# Side-chain replacements in an antibody Fv against 6-carboxy-5,6,7,8-tetrahydropterin synthase

The target was 6-carboxy-5,6,7,8-tetrahydropterin synthase from Bacteroidota, possibly a single domain of it: MAVRVIRKAYFNSAHRLYKKGWSDERNLDVFGKCSYPNFHGHNYTLELSVTGEVDLETGYVIDLKKLEMLIQSCVIEKLDHKNLNLDVPELSGKVPTVENVSIMIYEQIKPHFKDKNIQVTLHETNKNTAIYPAVL

The starting Fv, with heavy (H:) and light (L:) chains each numbered sequentially, was: VH: QVQLVQSGAEVVKPGASVKVSCKASGYTFQLYTIHWVRQAPGQGLEWIGSIDILMDDINYAQKFQGRATLTVDTSISTAYMELSRLRSDDTAVYYCTRGPPAYIETLEVWGKGTTVTVSS VL: DIVMTQTPLSLSVTPGQPASISCKSSQSLLSPFGNNDLSWYLQKPGQSPQSLIYKASFRFSGVPDRFSGSGSGTDFTLKISRVEAEDVGVYYCGQSYELPLTFGSGTKVEIK

Predicted structure:
């Protein structure tokens, strides 16, 4: 019987949404104020979900302490209090939209989960959220 | 400051086993995958297996399945690779190596190697 | 298993001149995020391997910018813009797209 468990984490990061090879006018047209050169920040909320079989002896899908430690090392230490354009090599060459950050987080974590399905839900604001993969 | 310090050279007879140690320092040991790679004299690199310490997920190359055993002792930040039923073609330098946190299958930091010589 | 094919097997280079090493994989190494799971290593004489490039084109910390990686899918290249004496050794490519990890046979680079 499969169960989905979710662990929340929080981090603060600065970013700028722009493409280096585009004109300022094109960047402003596509990204609006998010392209302003002075960067801006968000308080992100991460929800990492793991879906798997409940272990008959322990009653767990996964040890939530292990999940918390994994999120700390793979996500929080890399992103918290960081500039996503300047300080995060894993995002190099990508516009650090909530979509691309959610995919980056998934790629950091997925290799640890060979037999379980994971999904990243990343809230950039109370209104702006990305989910990756989109379908389980 | 990240270091992987391996045990010393071993000379062993065919049919015996060897256990190579890899002591980690300068980072939080259980949060990283340790890989083992060997290199026979004059030859290239051959992956043996890996252990995701936090998730207790161990993988072996098919060639080593049933002969290699990867273990850890987290209390002393040490990984071990044991290879049994040794043959002369197991003579090689054995490396432990660690990836960056996010790319557990990528190799970044290498131990200096442990020479294992299988000699009758 | 993914087979990694390196060419050339050896390369003799005049100091200060560029060098180029090719690596081809038996299947695509392109991940869903658009990164290629291909690394480059240098093994200097008498030393353990050292990691140079990951994800086809990203240098590890401390690797000089004269080393650059490129390519995608199945075809990859390591370039050294100006070969120095300390660059002598055997260069390996390796894939991390799937287990088992597999490596090319190596390219020996020498100074003439």
């Amino acid at each position: 019987m499969a169960v989905r468990v979710i662990r929340k984490a929080y981090f603060n990061s600065a970013h700028r949404l722009y493409k280096k090879g585009w004109s300022d006018e094109r960047n402003l047209d596509v990204f609006g104020k998010c392209s302003y050169p002075n960067f801006h920040g968000h308080n992100y909320t991460l929800e990492l979900s793991v879906t798997g079989e409940v272990d008959l002896e322990t009653g767990y899908v996964i040890d939530l302490k292990k999940l918390e430690m994994l999120i700390q090392s793979c996500v929080i230490e890399k992103l918290d209090h960081k500039n996503l354009n300047l300080d995060v090599p894993e995002l190099s060459g990508k516009v650090p939209t909530v979509e691309n950050v959610s995919i980056m987080i998934y790629e950091q974590i997925k290799p640890h989960f060979k037999d379980k399905n994971i999904q990243v839900t990343l809230h950039e604001t109370n209104k702006n959220t990305a989910i990756y993969p989109a379908v389980l | 400051q990240v270091q992987l310090v391996q045990s010393g050279a071993e000379v062993v007879k065919p049919g015996a086993s060897v256990k190579v140690s890899c002591k980690a320092s300068g980072y939080t040991f259980q949060l990283y995958t340790i890989h083992w790679v060997r290199q026979a004299p004059g030859q290239g690199l051959e992956w043996i297996g890996s252990i995701d310490i936090l998730m207790d997920d161990i993988n072996y190359a098919q060639k080593f399945q049933g002969r290699a055993t990867l273990t850890v002792d987290t209390s002393i930040s040490t990984a071990y690779m044991e290879l049994s039923r040794l043959r002369s073609d197991d003579t090689a330098v054995y490396y432990c190596t660690r990836g960056p946190p996010a790319y557990i299958e990528t190799l970044e930091v290498w131990g200096k190697g442990t020479t294992v010589t299988v000699s009758s | 298993d993914i087979v990694m094919t390196q060419t050339p097997l050896s390369l003799s280079v005049t100091p200060g001149q560029p060098a180029s090493i090719s690596c081809k994989s038996s299947q695509s190494l392109l991940s869903p995020f658009g990164n290629n799971d291909l690394s480059w290593y240098l093994q200097k004489p008498g030393q353990s391997p050292q990691s140079l490039i990951y994800k086809a084109s990203f240098r590890f910390s401390g690797v000089p910018d004269r080393f650059s990686g490129s390519g995608s899918g199945t075809d990859f290249t390591l370039k050294i813009s100006r070969v120095e004496a300390e660059d002598v050794g055997v260069y390996y490519c390796g894939q991390s797209y799937e287990l088992p990890l597999t490596f090319g046979s190596g390219t020996k680079v020498e100074i003439k």

Every structure and outcome that follows was computed, and none was measured at the bench.

## H:Asp57→Asn

Our first variant, H:Asp57→Asn in CDR-H2, was predicted to boost binding. The aspartate had rested against Lys114 in a target loop, whereas the asparagine formed a hydrogen bond to the backbone of the target's His112. An amide can donate a hydrogen bond to a backbone carbonyl, which a charged carboxylate cannot, and that may explain the gain. H:Ala102 lost its contact with the target's Gln108, but the variant still became the incumbent, the best design so far and the base for further replacements.

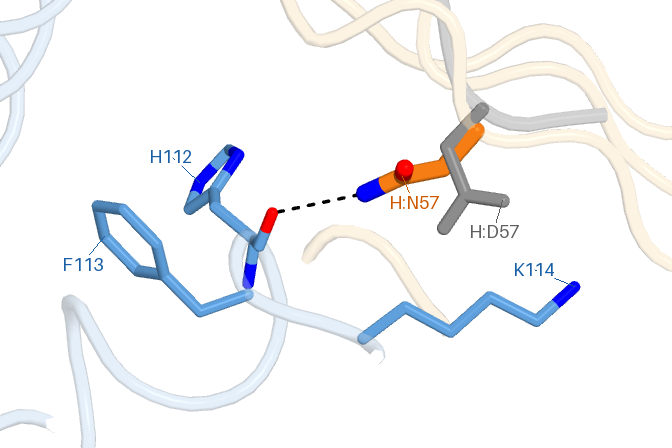
H:Asp57→Asn near target His112, Phe113 and Lys114, with the old side chain in gray, the new one in orange and target residues in blue. Here and below, any dashes link polar atoms that lie close in one sampled model; only those that persist from model to model count as bonds in the text.

## H:Leu54→Phe + H:Tyr103→Ser

Pairing H:Leu54→Phe in CDR-H2 with H:Tyr103→Ser in CDR-H3 was predicted to diminish binding sharply. The leucine had packed against Lys66 and Met69 on a target helix, with its backbone hydrogen-bonded to Lys66, and the tyrosine had leaned on the target's Glu90.

The variant yielded no reliable arrangement of the complex, so we had no new contacts to inspect. A rigid ring might have fitted the leucine's site poorly, or serine might have been too short to stand in for tyrosine. We could not apportion the blame, and the incumbent stayed.

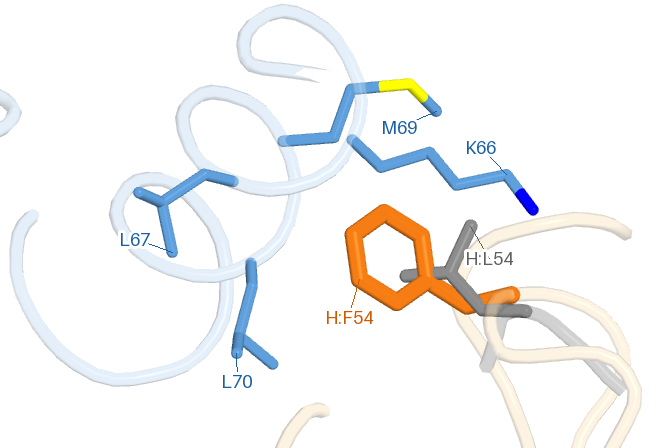
H:Leu54→Phe, shown with target Lys66, Leu67, Met69 and Leu70.

## H:Asp52→Phe

The CDR-H2 replacement H:Asp52→Phe was predicted to be deleterious. The aspartate had made a hydrogen bond to the target's His112. Phenylalanine packed against that histidine and the target's Leu70, but its ring had no polar group to preserve the bond. The nearby hydrogen bond from H:Asn57 to the His112 backbone disappeared too. The added nonpolar contact apparently did not pay for the lost polar ones, and we kept the aspartate.

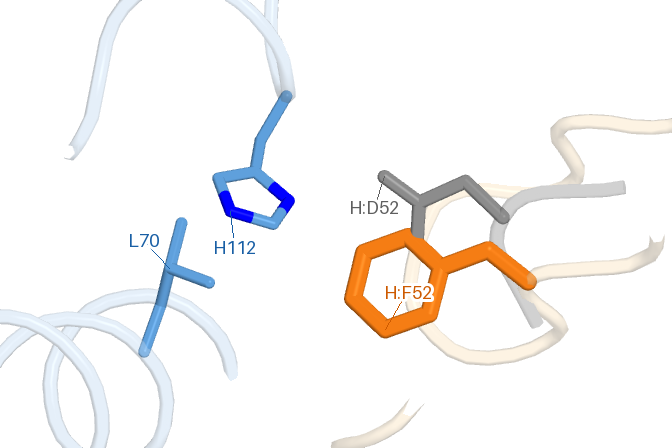
H:Asp52→Phe beside target Leu70 and His112.

## H:Met55→Leu

For H:Met55→Leu, also in CDR-H2, the prediction was a steep drop in binding. The methionine had nestled against the target's His112 and Phe113, and with leucine the Fv could no longer be placed on the target with confidence. The two side chains are similarly hydrophobic, although leucine is branched and less flexible. The contacts did not explain so large an effect from so mild a change, and the result spoke only for this incumbent, which kept its methionine.

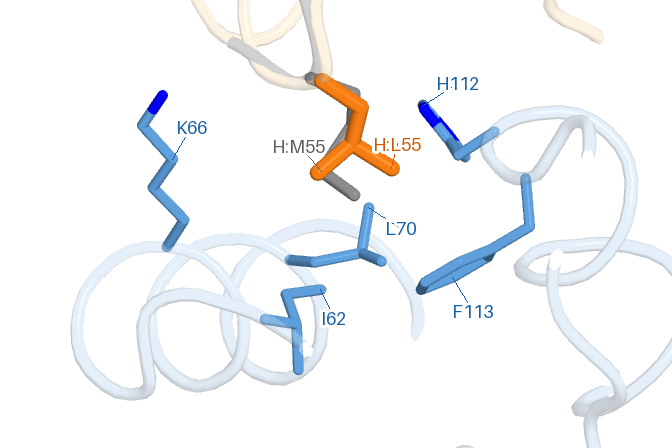
H:Met55→Leu among target Ile62, Lys66, Leu70, His112 and Phe113.

## H:Ile58→Arg

H:Ile58→Arg was predicted to be neutral. This CDR-H2 residue reached the target's Lys114 through a backbone hydrogen bond, both as isoleucine and as arginine. A main-chain interaction can survive a drastic change of side chain, which probably explains why trading a hydrophobic group for a positive one mattered so little. The incumbent was unchanged.

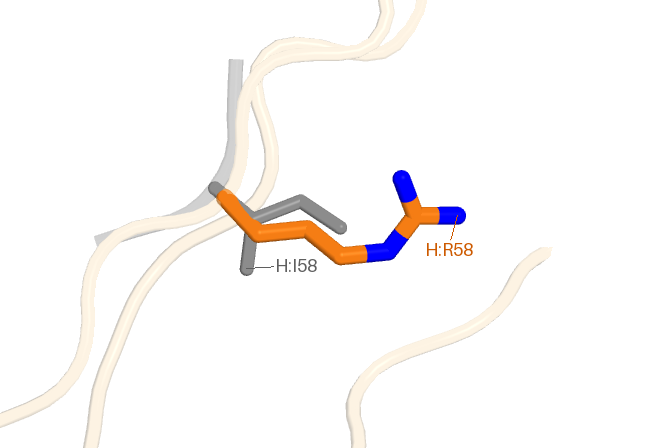
H:Ile58→Arg, with no target residue near enough to be drawn.

## H:Leu54→Ser

On its own, H:Leu54→Ser was predicted to be strongly deleterious. Where leucine had lain against the target's Lys66 and Met69 and made its backbone hydrogen bond, serine left us without a credible model of the complex. A small hydroxyl side chain offers little to a methionine or to the hydrocarbon stem of a lysine. Together with the earlier phenylalanine-containing variant, this suggested a site suited to a medium-sized aliphatic group, although only serine had been tested alone. Leucine remained.

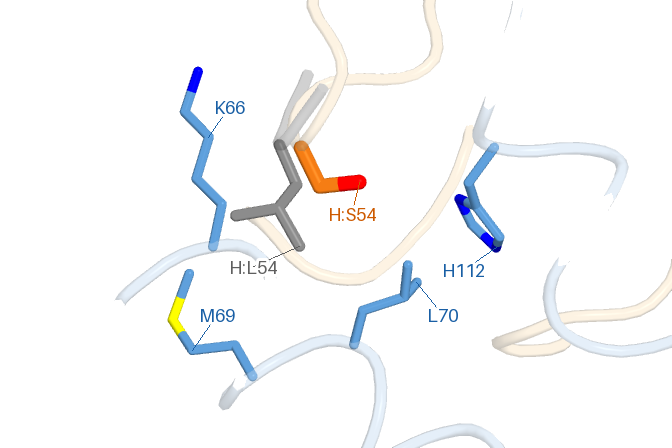
H:Leu54→Ser facing target Lys66, Met69, Leu70 and His112.

## H:Glu105→Tyr

In CDR-H3, H:Glu105→Tyr was predicted to boost binding substantially. The glutamate had made no consistent contact with the target, and the tyrosine only grazed the target's Pro111, too little to account for the gain.

The larger changes lay elsewhere in the loop. H:Pro101 now packed against the target's Ser73 and made a backbone hydrogen bond to His112, while H:Ala102 regained its contact with Gln108. Removing the charge or adding the ring may have helped CDR-H3 settle against the target's helices. This variant took over as the incumbent.

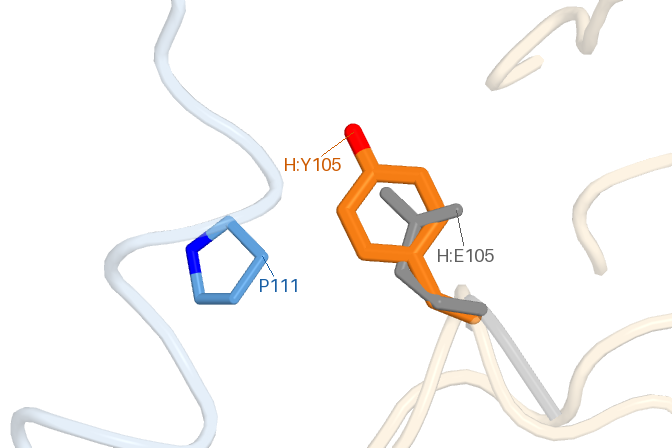
H:Glu105→Tyr next to target Pro111.

## H:Ile104→Tyr + L:Phe33→Gln

A large loss of binding was predicted when H:Ile104→Tyr in CDR-H3 was combined with L:Phe33→Gln in CDR-L1. The tyrosine touched the target's Pro111 and His112, just as isoleucine had. The light chain changed more. Its phenylalanine had packed against the target's Leu91, Lys94, Asn100, Ile103, Met104 and Glu107, with backbone hydrogen bonds to Lys94 and Glu107. Of these, glutamine retained only the Ile103 contact, and it added a hydrogen bond to Tyr132 on a target strand.

L:Asn35 gained a hydrogen bond to Glu107, but H:Ile58 lost its bond to Lys114, and H:Pro101 let go of Ser73 and His112. Withdrawing a hydrophobic group from a largely nonpolar patch was a plausible cause, though the bulkier tyrosine might also have disturbed CDR-H3. Neither replacement was carried forward.

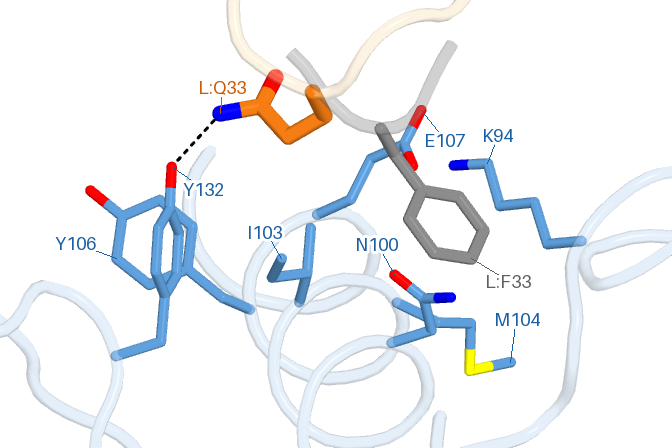
L:Phe33→Gln amid target Lys94, Asn100, Ile103, Met104, Glu107 and Tyr132.

## L:Ser31→Thr + L:Phe33→Ile

The CDR-L1 pair L:Ser31→Thr + L:Phe33→Ile was predicted to be beneficial. Threonine kept a hydroxyl group and preserved serine's hydrogen bond to the target's Glu107. Isoleucine gave up phenylalanine's interactions with Lys94, but still packed against Leu91, Asn100, Ile103, Met104 and Glu107, and retained the backbone bond to Glu107. L:Asn35 also acquired a hydrogen bond to the backbone of the target's Glu90.

The patch thus seemed to accept a hydrophobic side chain without needing an aromatic one. Neither replacement could be credited separately, and both entered the incumbent.

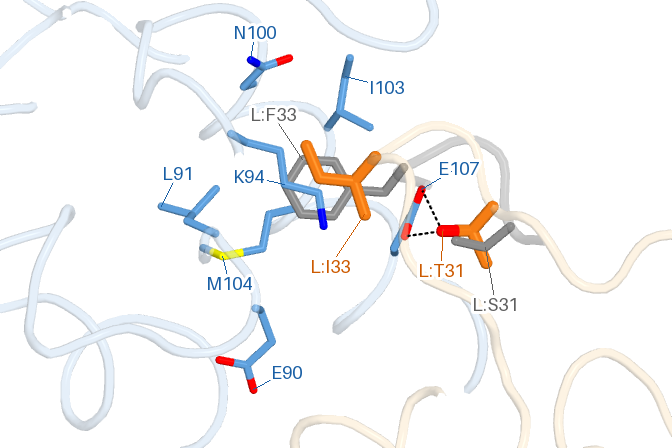
L:Ser31→Thr + L:Phe33→Ile with target Glu90, Leu91, Lys94, Asn100, Ile103, Met104 and Glu107.

## H:Met55→Leu on the updated incumbent

This time, H:Met55→Leu was predicted to leave binding essentially unchanged. Leucine reproduced methionine's packing against the target's His112 and Phe113 and also reached Lys66, so it was evidently able to fit. The incumbent had since acquired H:Tyr105, L:Thr31 and L:Ile33, and perhaps its firmer modelled hold elsewhere let it absorb the change. A verdict on one background need not carry over to another. With nothing gained, methionine stayed.

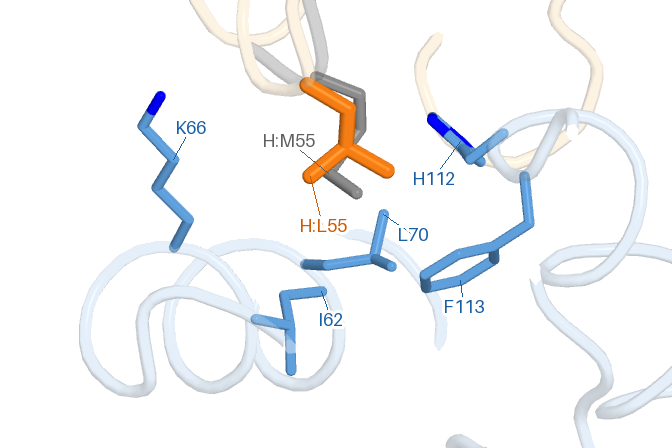
H:Met55→Leu with target Ile62, Lys66, Leu70, His112 and Phe113.

## H:Gln30→Ile

In CDR-H1, H:Gln30→Ile was predicted to make no appreciable difference. The glutamine had only brushed the target's Met69, and isoleucine packed against it more fully. The hydrophobic pairing was chemically reasonable, but H:Leu31 and H:Leu54 already lay against that methionine, which may have left little to gain. The replacement was not adopted.

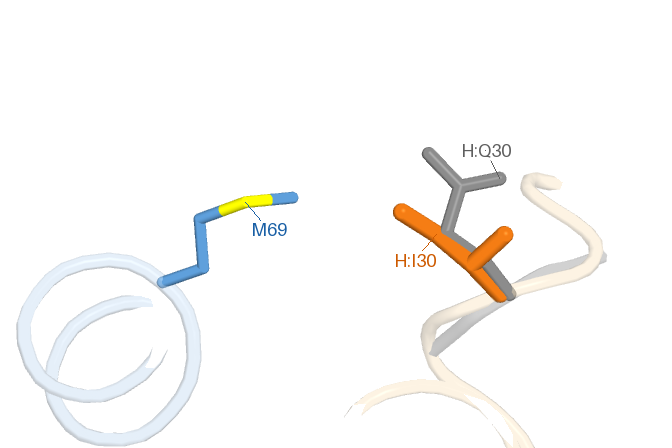
H:Gln30→Ile alongside target Met69.

## H:Leu107→Pro

The predicted effect of H:Leu107→Pro, near the end of CDR-H3, was also neutral. Neither residue made lasting contact with the target. Proline restricts the backbone and can reshape a loop even from outside the interface, but here it appeared to be tolerated. The incumbent stood.

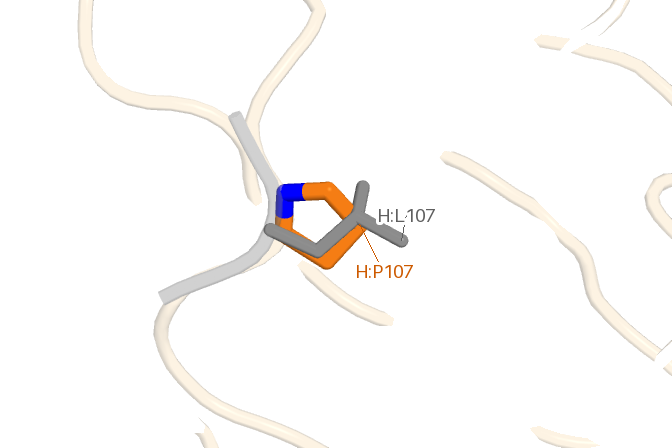
H:Leu107→Pro, with no target residue within drawing range.

## L:Ile33→Arg

L:Ile33→Arg was predicted to diminish binding severely. Arginine formed a salt bridge with the target's Glu107 and packed against Ile103, Glu107 and Tyr132. However, it abandoned isoleucine's contacts with Leu91, Asn100 and Met104, along with the backbone bond to Glu107. Elsewhere, H:Gln30 packed against Met69, but L:Thr31 lost its hydrogen bond to Glu107, H:Pro101 left Ser73 and H:Tyr105 left Pro111.

Like glutamine before it, arginine contacted Tyr132 and left much of the nonpolar patch uncovered. This single replacement strengthened the inference that the position needed a hydrophobic group, for which a salt bridge was a poor substitute. We retained isoleucine.

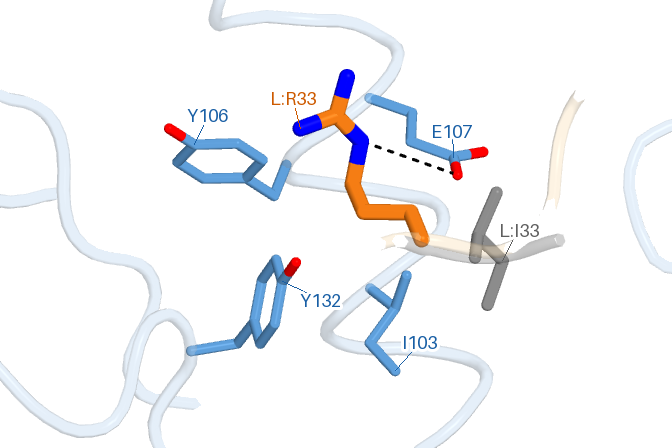
L:Ile33→Arg near target Ile103, Tyr106, Glu107 and Tyr132, with the old binder superimposed on the new pose.

## H:Asn57→Phe

With H:Asn57→Phe, binding was predicted to stay about level. Asparagine had hydrogen-bonded to the backbone of the target's His112 and rested on Lys114. Phenylalanine gave up the bond and spread its ring across His112, Phe113 and Lys114. Broader packing seemed to offset the lost polar interaction, so the hydrogen bond was not indispensable in this background. Asparagine was kept.

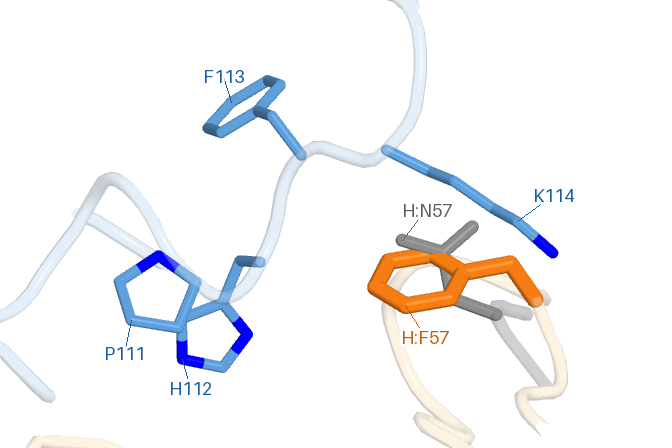
H:Asn57→Phe against target Pro111, His112, Phe113 and Lys114.

## The final design and what this target wants

The best design overall carried H:Asp57→Asn + H:Glu105→Tyr + L:Ser31→Thr + L:Phe33→Ile. It was predicted to bind far better than the starting Fv, with a confidently modelled interface.

Its sequence was: VH: QVQLVQSGAEVVKPGASVKVSCKASGYTFQLYTIHWVRQAPGQGLEWIGSIDILMDNINYAQKFQGRATLTVDTSISTAYMELSRLRSDDTAVYYCTRGPPAYIYTLEVWGKGTTVTVSS VL: DIVMTQTPLSLSVTPGQPASISCKSSQSLLTPIGNNDLSWYLQKPGQSPQSLIYKASFRFSGVPDRFSGSGSGTDFTLKISRVEAEDVGVYYCGQSYELPLTFGSGTKVEIK

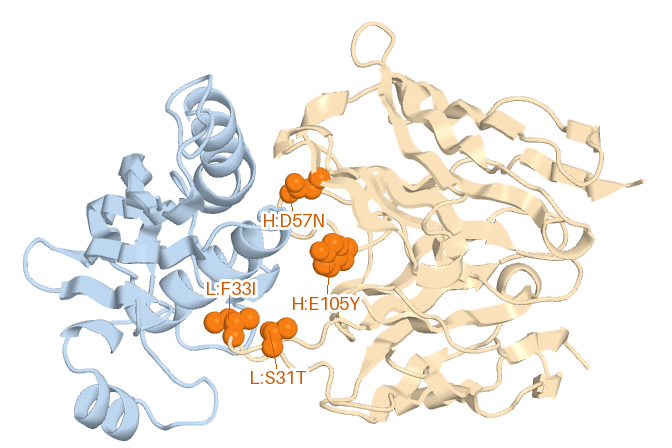
The whole final complex, with the target in pale blue, the binder in pale orange and side chains differing from the start as orange spheres.

On the heavy chain, the predictions favored leucine at H:54 against the target's Lys66, Met69 and Leu70, and a hydrogen-bonding aspartate at H:52 facing His112. Methionine was the dependable choice at H:55, since leucine was tolerated only in the later background. Uncharged residues did well at H:57, whether through hydrogen bonding or packing. Tyrosine was strongly preferred to glutamate at H:105, apparently helping CDR-H3 meet the target's Ser73, Gln108 and His112.

On the light chain, the predictions favored a hydrophobic side chain at L:33 over the target's Leu91, Ile103 and Met104, with a hydroxyl at L:31 reaching Glu107. The best combination tried was isoleucine at L:33 and threonine at L:31.

The replacements at H:30, H:58 and H:107 offered no predicted gain. What the predictions argued against was a polar or charged residue at L:33, a small polar one at H:54, and a nonpolar ring at H:52 in place of the hydrogen bond to the target's His112.